# Reading a nanobody interface with BioC, side chain by side chain

Our target is the bacterial malonyl-CoA O-methyltransferase BioC: MESYRDFARVYDEFMDQTPYDEWLLNILNIFKEYKIDKDAQVLDLGCGTGKMARKLAREGYQVTAVDNSMDMLEIAASEEDDHILYVLQDMVSLELPQQVDAAVSICDCMNYILEEEDLKEAFRRVREFLKEDGVFVFDMNSHYKYKEILACNTFAEDREDASFIWDNFYDEEERINEYQLSLFIQNEQGTYNKYEELHLQKAYEQEEVVSFLYEAGFSSVRVLDAETMDEVKEDTQRLYYIAN

Our starting nanobody, numbered sequentially rather than by an antibody scheme, is: QVQLQESGGGLVQAGGSLRLSCAASGRTSHLFAMGWYRQAPGKEREFVATIYRIGTTNYADSVKGRFTISRDNAKNTVYLQMNSLKPEDTAVYYCAATTSKILDGPGGEEINYDYWGQGTQVTVSS

Folding the sequences together gives this model.
Amino acid sequence: MESYRDFARVYDEFMDQTPYDEWLLNILNIFKEYKIDKDAQVLDLGCGTGKMARKLAREGYQVTAVDNSMDMLEIAASEEDDHILYVLQDMVSLELPQQVDAAVSICDCMNYILEEEDLKEAFRRVREFLKEDGVFVFDMNSHYKYKEILACNTFAEDREDASFIWDNFYDEEERINEYQLSLFIQNEQGTYNKYEELHLQKAYEQEEVVSFLYEAGFSSVRVLDAETMDEVKEDTQRLYYIAN
Amino acid sequence: QVQLQESGGGLVQAGGSLRLSCAASGRTSHLFAMGWYRQAPGKEREFVATIYRIGTTNYADSVKGRFTISRDNAKNTVYLQMNSLKPEDTAVYYCAATTSKILDGPGGEEINYDYWGQGTQVTVSS
Repeated sequence: MESYRDFARVYDEFMDQTPYDEWLLNILNIFKEYKIDKDAQVLDLGCGTGKMARKLAREGYQVTAVDNSMDMLEIAASEEDDHILYVLQDMVSLELPQQVDAAVSICDCMNYILEEEDLKEAFRRVREFLKEDGVFVFDMNSHYKYKEILACNTFAEDREDASFIWDNFYDEEERINEYQLSLFIQNEQGTYNKYEELHLQKAYEQEEVVSFLYEAGFSSVRVLDAETMDEVKEDTQRLYYIAN
Repeated sequence: QVQLQESGGGLVQAGGSLRLSCAASGRTSHLFAMGWYRQAPGKEREFVATIYRIGTTNYADSVKGRFTISRDNAKNTVYLQMNSLKPEDTAVYYCAATTSKILDGPGGEEINYDYWGQGTQVTVSS
């Protein structure tokens, strides 16, 4: 379905506010700290349309990029890259041909894992396919972000050829944020086609995530505020986890 | 539009070594993975090894530690170094290649290969 693929590309362009260059720099500094060589094998979990995977590949890494959406992977694979292997898998069931030197997961991909046991399994799988001295770097939205920032708010933006409405509903008992995205994309006739998607994310506490990483076999876990790359604060909205 | 030519098969004593080559010709710029399969008489074709353009390799359990796959991208040629050969390794060995950048599943066993060679016989005598 060509409209489905076009929707995914437009969604990615309009909804993804990630400062990829800044995040790449942070990842490279962490890789240097953990002695990850420039031609290392790197796993990108939840790669989407491949933006970070391509940046890592351009740095010289041999990238394995995993996503459970064929539509996303078809877009990612349409770029002319020779240093990325794309893999259609759910990260909870991760199984790779070969271990990797380092793993990354960005853009709150881990928050899409709604069940505690599935998150534990995803971490266990990453540990299994990560070499003994490898490092796993990922981000998650904080509970504060779901509860206090998204907080059942509606966000909207009207752009040249498209508009979106982003509704949030946070269930504090289940710690699940439901967001409904309505995307309006202008067609050839000058009218707009409406697309809707529902996304569910789970708010995890920092202490839970750290505990799950230790249970999965990681020996060291560091947690940073993703904006400052320094100590986590009460109002931190996004966390970096660095597990070794 | 891609032709695969195997070479290097033959008769060898158990415990010996053999090196297979597979040369790809034609429109090879889009080849992403190449690999080896084998078929013994009366058995189904089975996976042996795969190498991806990014250098990642995968091996069947029965050959791990004995076989090594390698690739010369400039020549579009894949090699299979087979050491410590056993009579059970006797089979026709087929080279295969794909243009698919997306792997569906855990390894090369489930890859739908677009191109296949004619095969080369490997016979391991006891």

Every structure and binding effect here, however believable, is computed rather than measured.

## CDR2 beside target D82 and L85

We begin with R53L in the binder's CDR2, where the arginine rests against D82 in a target loop and forms a salt bridge with it. The thing to know about R53L is that it weakens the predicted interaction with the target, so the starting sequence remains our working design. The mutant has no reliable modelled placement, which leaves us without contacts to explain why.

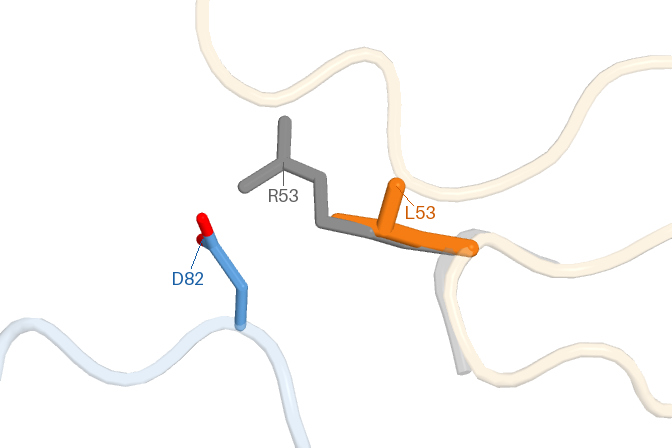
R53L is shown beside target D82, with the old side chain gray, the new one orange and target residues blue. Each close-up shows one of several predicted models, with close polar atoms joined by dashes; the description keeps to bonds found in a majority of the models.

Next door is Y52N, replacing a tyrosine that lies against target L85 and P97. For this mutant, predicted affinity falls relative to the working design. Again the pose is uncertain, but a small polar amide is plausibly a poor partner for those nonpolar side chains.

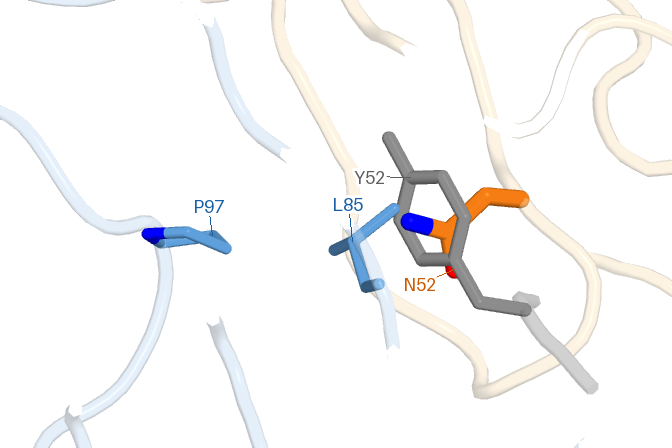
Y52N is shown with target L85 and P97.

Back at the arginine that pairs with target D82, we have R53V. Judged against the working design, its modelled hold is neither firmer nor looser, and we keep arginine. Valine only grazes D82, and binder F32 loses its packing with target L85. The salt bridge therefore looks dispensable, and its loss alone is unlikely to explain the leucine result.

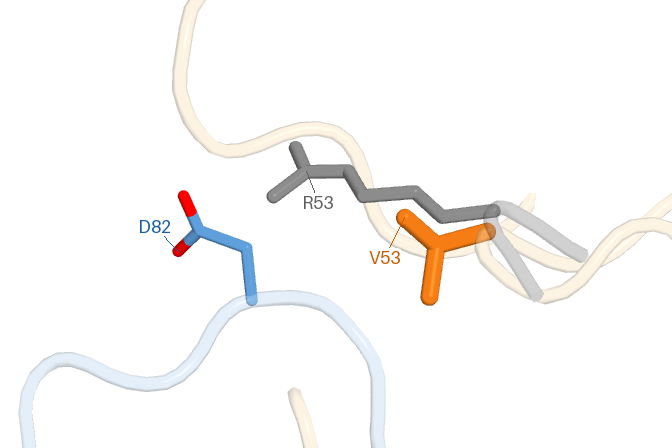
R53V is shown with target D82.

## CDR3 and CDR2 along the target's strands

Now to CDR3 and P106L, where the proline touches E95 in a target loop. This change greatly improves predicted affinity, and the mutant becomes our working design.

The leucine reaches target L85 and V87 on a strand, along with P97. The likely gain is that it shields a hydrophobic patch from water, whereas proline sat against a charged residue. Other contacts shift too. Binder H30 and K101 settle against target E80, with H30 hydrogen bonding to it, while K101 gives up its hydrogen bonds to the target backbone at A77, E79 and Y86.

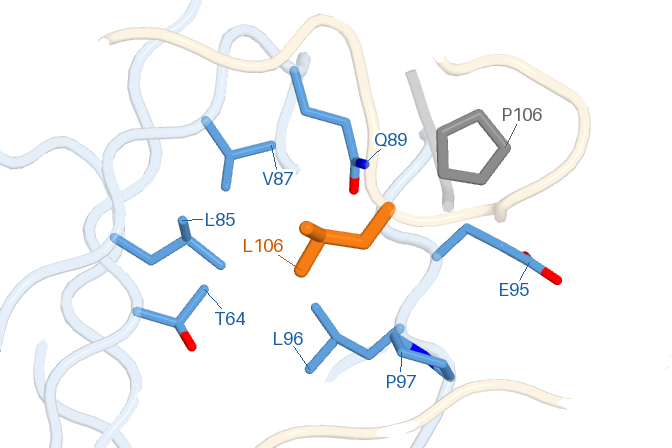
P106L is shown among target residues including L85, V87, E95 and P97.

With L106 in place, consider I54P. This CDR2 isoleucine nestles against target H83, I84 and L85, and makes a backbone hydrogen bond to target Q41. The substitution is predicted to weaken the interaction, so isoleucine stays. Proline keeps the packing partners but loses the bond to Q41, and binder H30 and K101 let go of target E80. Its ring restricts the backbone and removes the amide hydrogen, either of which could disturb how the loop sits.

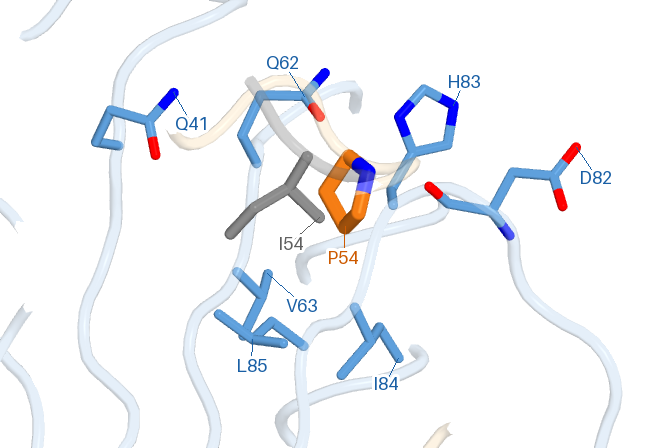
I54P is shown with target residues including Q41, H83, I84 and L85.

The double mutant I54P/L106A alters that same isoleucine and shortens the leucine covering target L85, V87 and P97. Its computed affinity falls relative to the working design, and we take neither change. Proline again lacks the Q41 bond, and the contacts with target E80 go. Alanine touches target E95, while binder L103 picks up V87. Alanine seems too short to cover the patch, but I54P is unfavorable by itself, so we cannot separate out a cost for L106A.

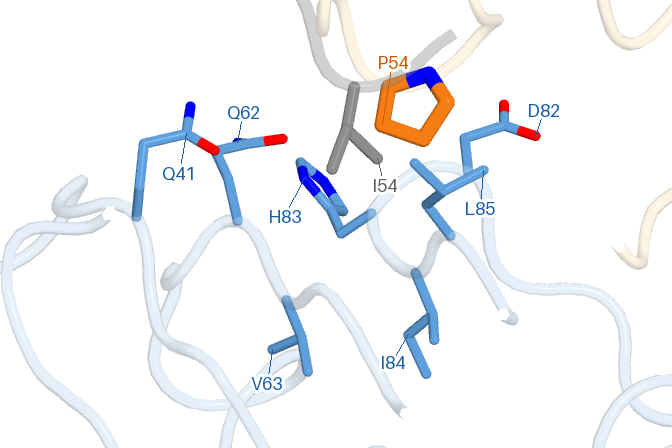
The I54P change of I54P/L106A is shown with target residues including Q41, H83, I84 and L85.

## Around the target loop from E80 to H83

In CDR1, H30R replaces a histidine that leans on target E80 and hydrogen bonds to it. Against the working design, the predicted hold is about the same, and histidine stays. Arginine makes a salt bridge with E80, apparently exchanging one polar interaction for another of similar worth.

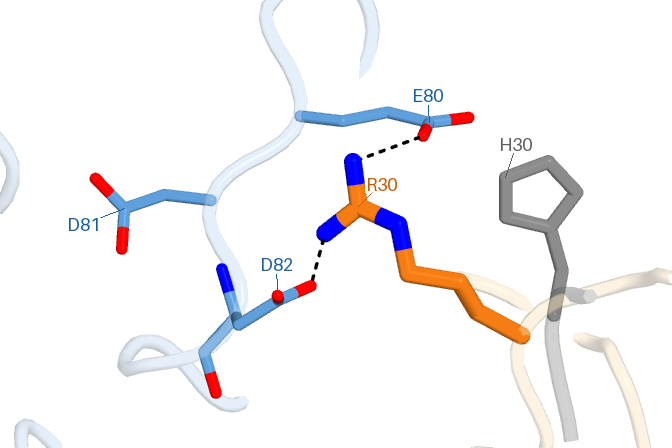
H30R is shown with target E80, D81 and D82.

R53N returns us to the arginine, still packed against target D82 and salt bridged to it. Note that this change improves predicted affinity, so we carry it forward. Asparagine hydrogen bonds to the target backbone at D82 and I84, and neighboring binder I54 gains contact with target Q62. A short polar side chain that engages the main chain seems to suit this site better than a long, flexible one paired with a charge.

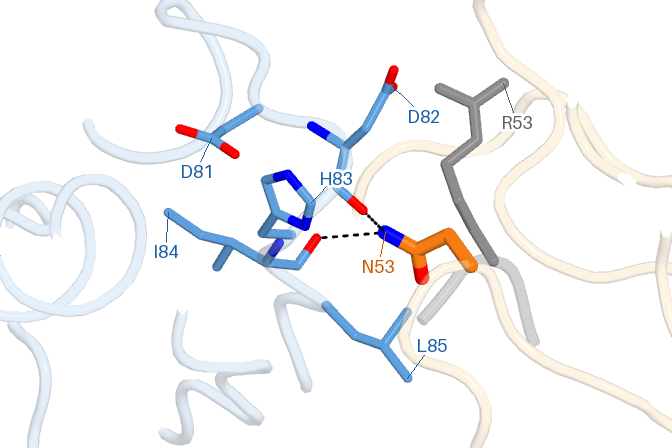
R53N is shown along target residues D81 to L85.

G55Y puts an aromatic ring on a CDR2 glycine that only brushes target Q41 and Q98. The thing to know here is that the modelled interaction becomes far weaker, so glycine stays. Tyrosine finds no stable partner, binder H30 loses target E80, and binder N53 loses its bond to the D82 backbone. Perhaps the bulky ring shifts the loop and unsettles its neighbors.

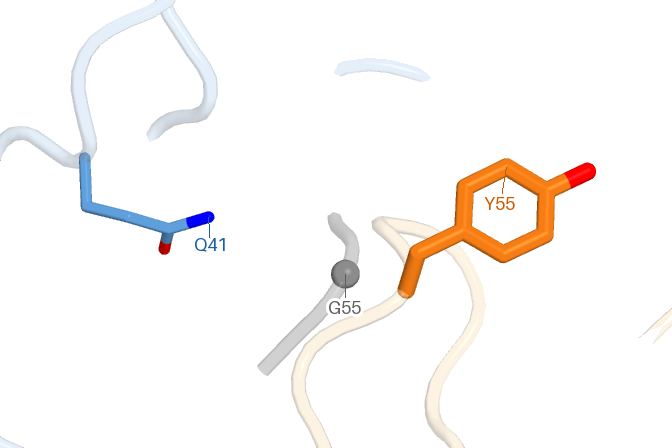
G55Y is shown with target Q41.

N53S shortens the asparagine that bonds to the target backbone at D82 and I84. For this mutant, expected affinity stays level, and we retain asparagine. Serine keeps the bond to D82 but not to I84, while target E80 loses its hydrogen bond with binder H30 and its salt bridge with binder K101. A small, neutral group that reaches the D82 backbone may be enough here.

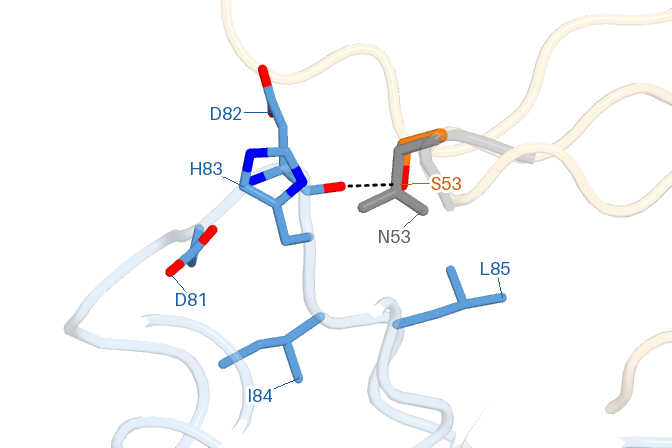
N53S is shown along target residues D81 to L85.

## Across the target's helix, strands and loops

Next comes F32L/K101R. Binder F32, in CDR1, skims target D81, I84 and L85. Binder K101, in CDR3, lies against target A77 in a helix and against E80, with which it forms a salt bridge. Judged against the working design, the predicted hold is far looser, and we leave both changes behind. No trustworthy pose emerges, so we cannot point to a lost contact or blame either change. Even substitutions that preserve hydrophobicity and charge can together be costly.

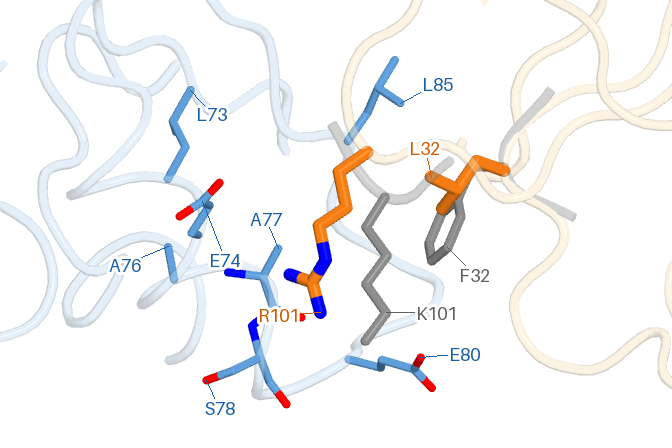
F32L/K101R is laid onto the earlier design's pose, with target residues including A77, E80 and L85.

Y52V revisits the CDR2 tyrosine, which now rests on target L85. This change leaves predicted affinity about as it is, and tyrosine stays. Valine still covers L85, while binder T57 gains a hydrogen bond to target Q98 and binder T56 loses its bond to target Q41. Set beside the earlier Y52N, this suggests that nonpolar contact matters more here than an aromatic ring.

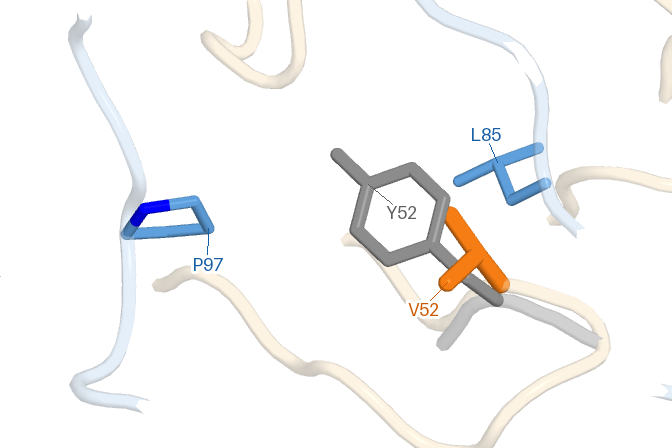
Y52V is shown with target L85 and P97.

S29T/N53D changes a CDR1 serine at the fringe of target D82, together with the asparagine bonded to the target backbone at D82 and I84. The pair weakens the computed interaction and is set aside. Threonine has no lasting contact, and aspartate loses the backbone bonds, merely grazing target L85. Binder H30 and I54 lose target E80 and Q62 respectively, though binder K101 regains a bond to the A77 backbone.

Aspartate cannot donate hydrogen bonds as asparagine and serine can, and it brings negative charge to an acidic loop. That is a plausible explanation, although S29T may contribute.

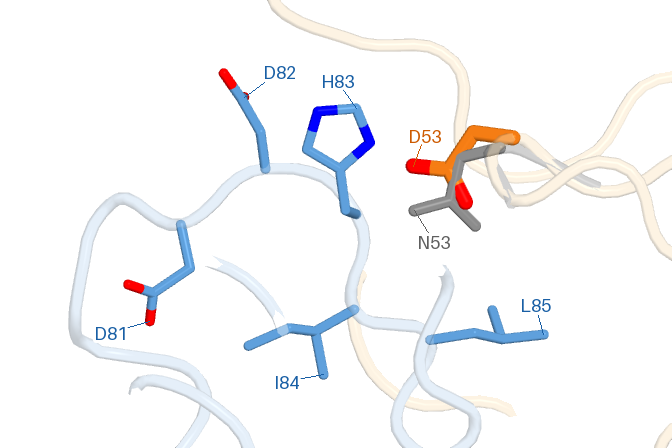
The N53D change of S29T/N53D is shown along target residues D81 to L85.

F32P/D104V replaces the phenylalanine that skims target D81, I84 and L85, and a CDR3 aspartate lying against target L88. For this mutant, predicted affinity rises, and both changes enter the working design. Proline makes only glancing contact with L85, valine sits against L88, and binder H30 loses its hydrogen bond to target E80. Valine is probably a better neighbor for leucine than a carboxylate is, and proline might steady CDR1, but neither change is tested alone.

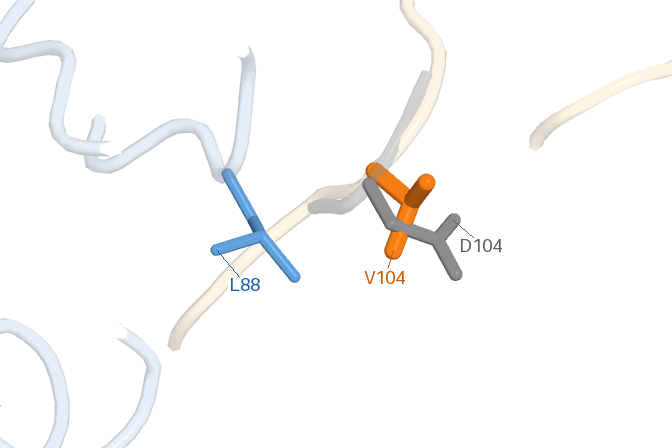
The D104V change of F32P/D104V is shown with target L88.

Now I54L. By this stage the isoleucine contacts target Q62, V63 and T64 as well as H83, I84 and L85, with its backbone bonded to Q41. Against the working design, the mutant's modelled hold is looser, so we keep isoleucine. Leucine retains those partners except T64, and hydrogen bonds gained from binder H30 to target E80 and from binder T57 to target Q98 do not compensate. Since the side chains are isomers, the site appears sensitive to where the branch falls.

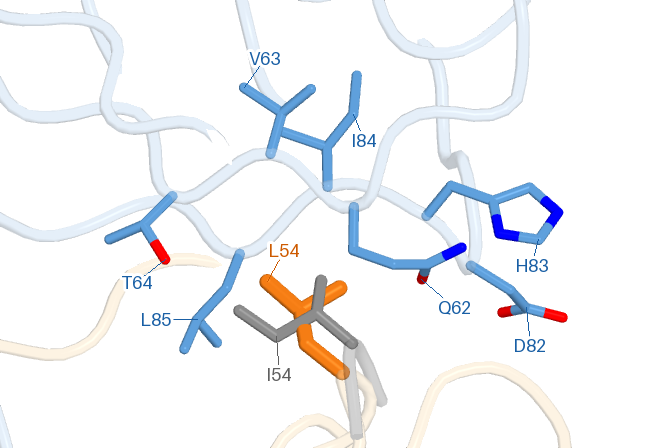
I54L is shown with target residues including Q62, V63, T64, H83, I84 and L85.

## CDR1 beside the acidic loop

H30N replaces the histidine that now touches target E80 and hydrogen bonds to target D82. Note that expected affinity is essentially unchanged, and histidine stays. Asparagine only brushes E80, D81 and D82. Together with H30R, this suggests that the particular contacts made here contribute little.

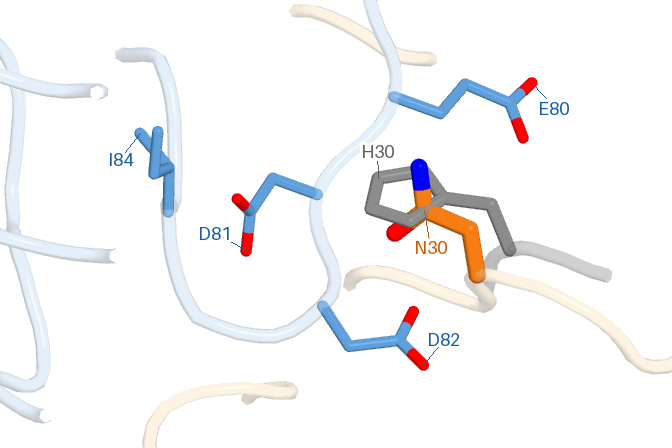
H30N is shown with target E80, D81, D82 and I84.

S29E/G55E replaces a serine that scarcely reaches target E80 and D82, and a CDR2 glycine that scarcely reaches target Q98. The thing to know about this pair is that it leaves the predicted interaction much as it was, so the working design stands. Binder E29 just grazes target D82, and binder E55 grazes target Q62. Both charges may remain mostly in water, and position 55 evidently need not be glycine.

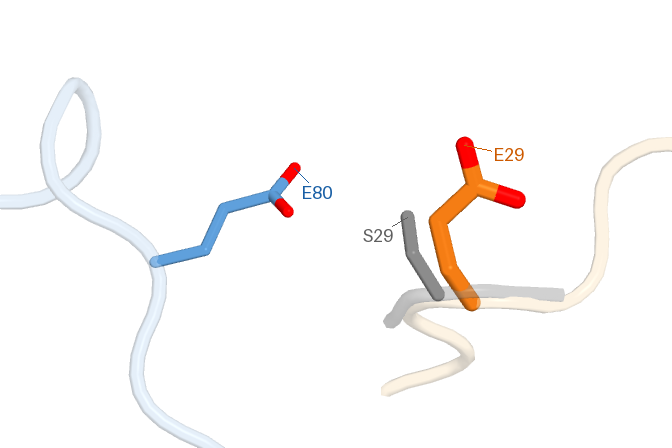
The S29E change of S29E/G55E is shown with target E80.

## The whole interface

The best design overall carries F32P/R53N/D104V/P106L and is predicted to bind far better than the start, with a confidently modelled interface: QVQLQESGGGLVQAGGSLRLSCAASGRTSHLPAMGWYRQAPGKEREFVATIYNIGTTNYADSVKGRFTISRDNAKNTVYLQMNSLKPEDTAVYYCAATTSKILVGLGGEEINYDYWGQGTQVTVSS

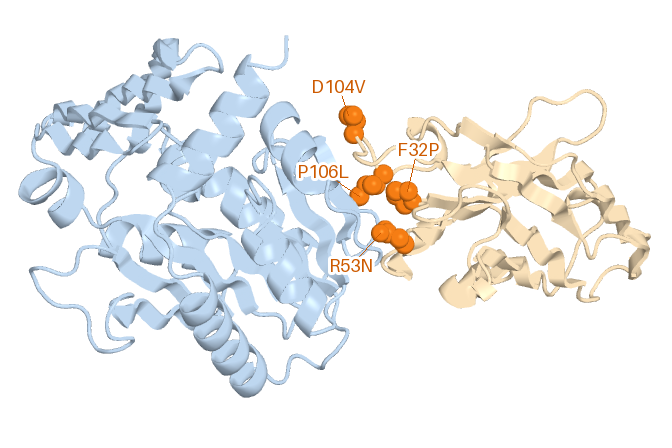
The final complex is shown with the target pale blue, the binder pale orange and the side chains of F32P/R53N/D104V/P106L as orange spheres.

So what does BioC want from a binder? The predictions favor well-fitted hydrophobic side chains over its strands: leucine at binder position 106 for target L85, V87 and P97, and isoleucine at 54 between the target stretches Q62 to T64 and H83 to L85. Position 52 can use tyrosine or valine against target L85. Valine at 104, against target L88, is favored in combination with proline at 32.

At binder position 53, the predictions favor a short, neutral hydrogen-bond donor, asparagine or serine, facing the target backbone. The model also has binder K101 pairing with target E80, binder I102 lying along the helix, and binder L103 bonding backbone to backbone with target Y86 and L88, though no mutant isolates their contributions. Binder positions 29 and 30 look more forgiving.

The changes to avoid, by these predictions, are asparagine at 52, leucine and probably aspartate at 53, proline or leucine at 54, tyrosine at 55, and the pair F32L/K101R. Overall, they favor covering the nonpolar patch and hydrogen bonding to the backbone beside it over adding salt bridges to the acidic loop.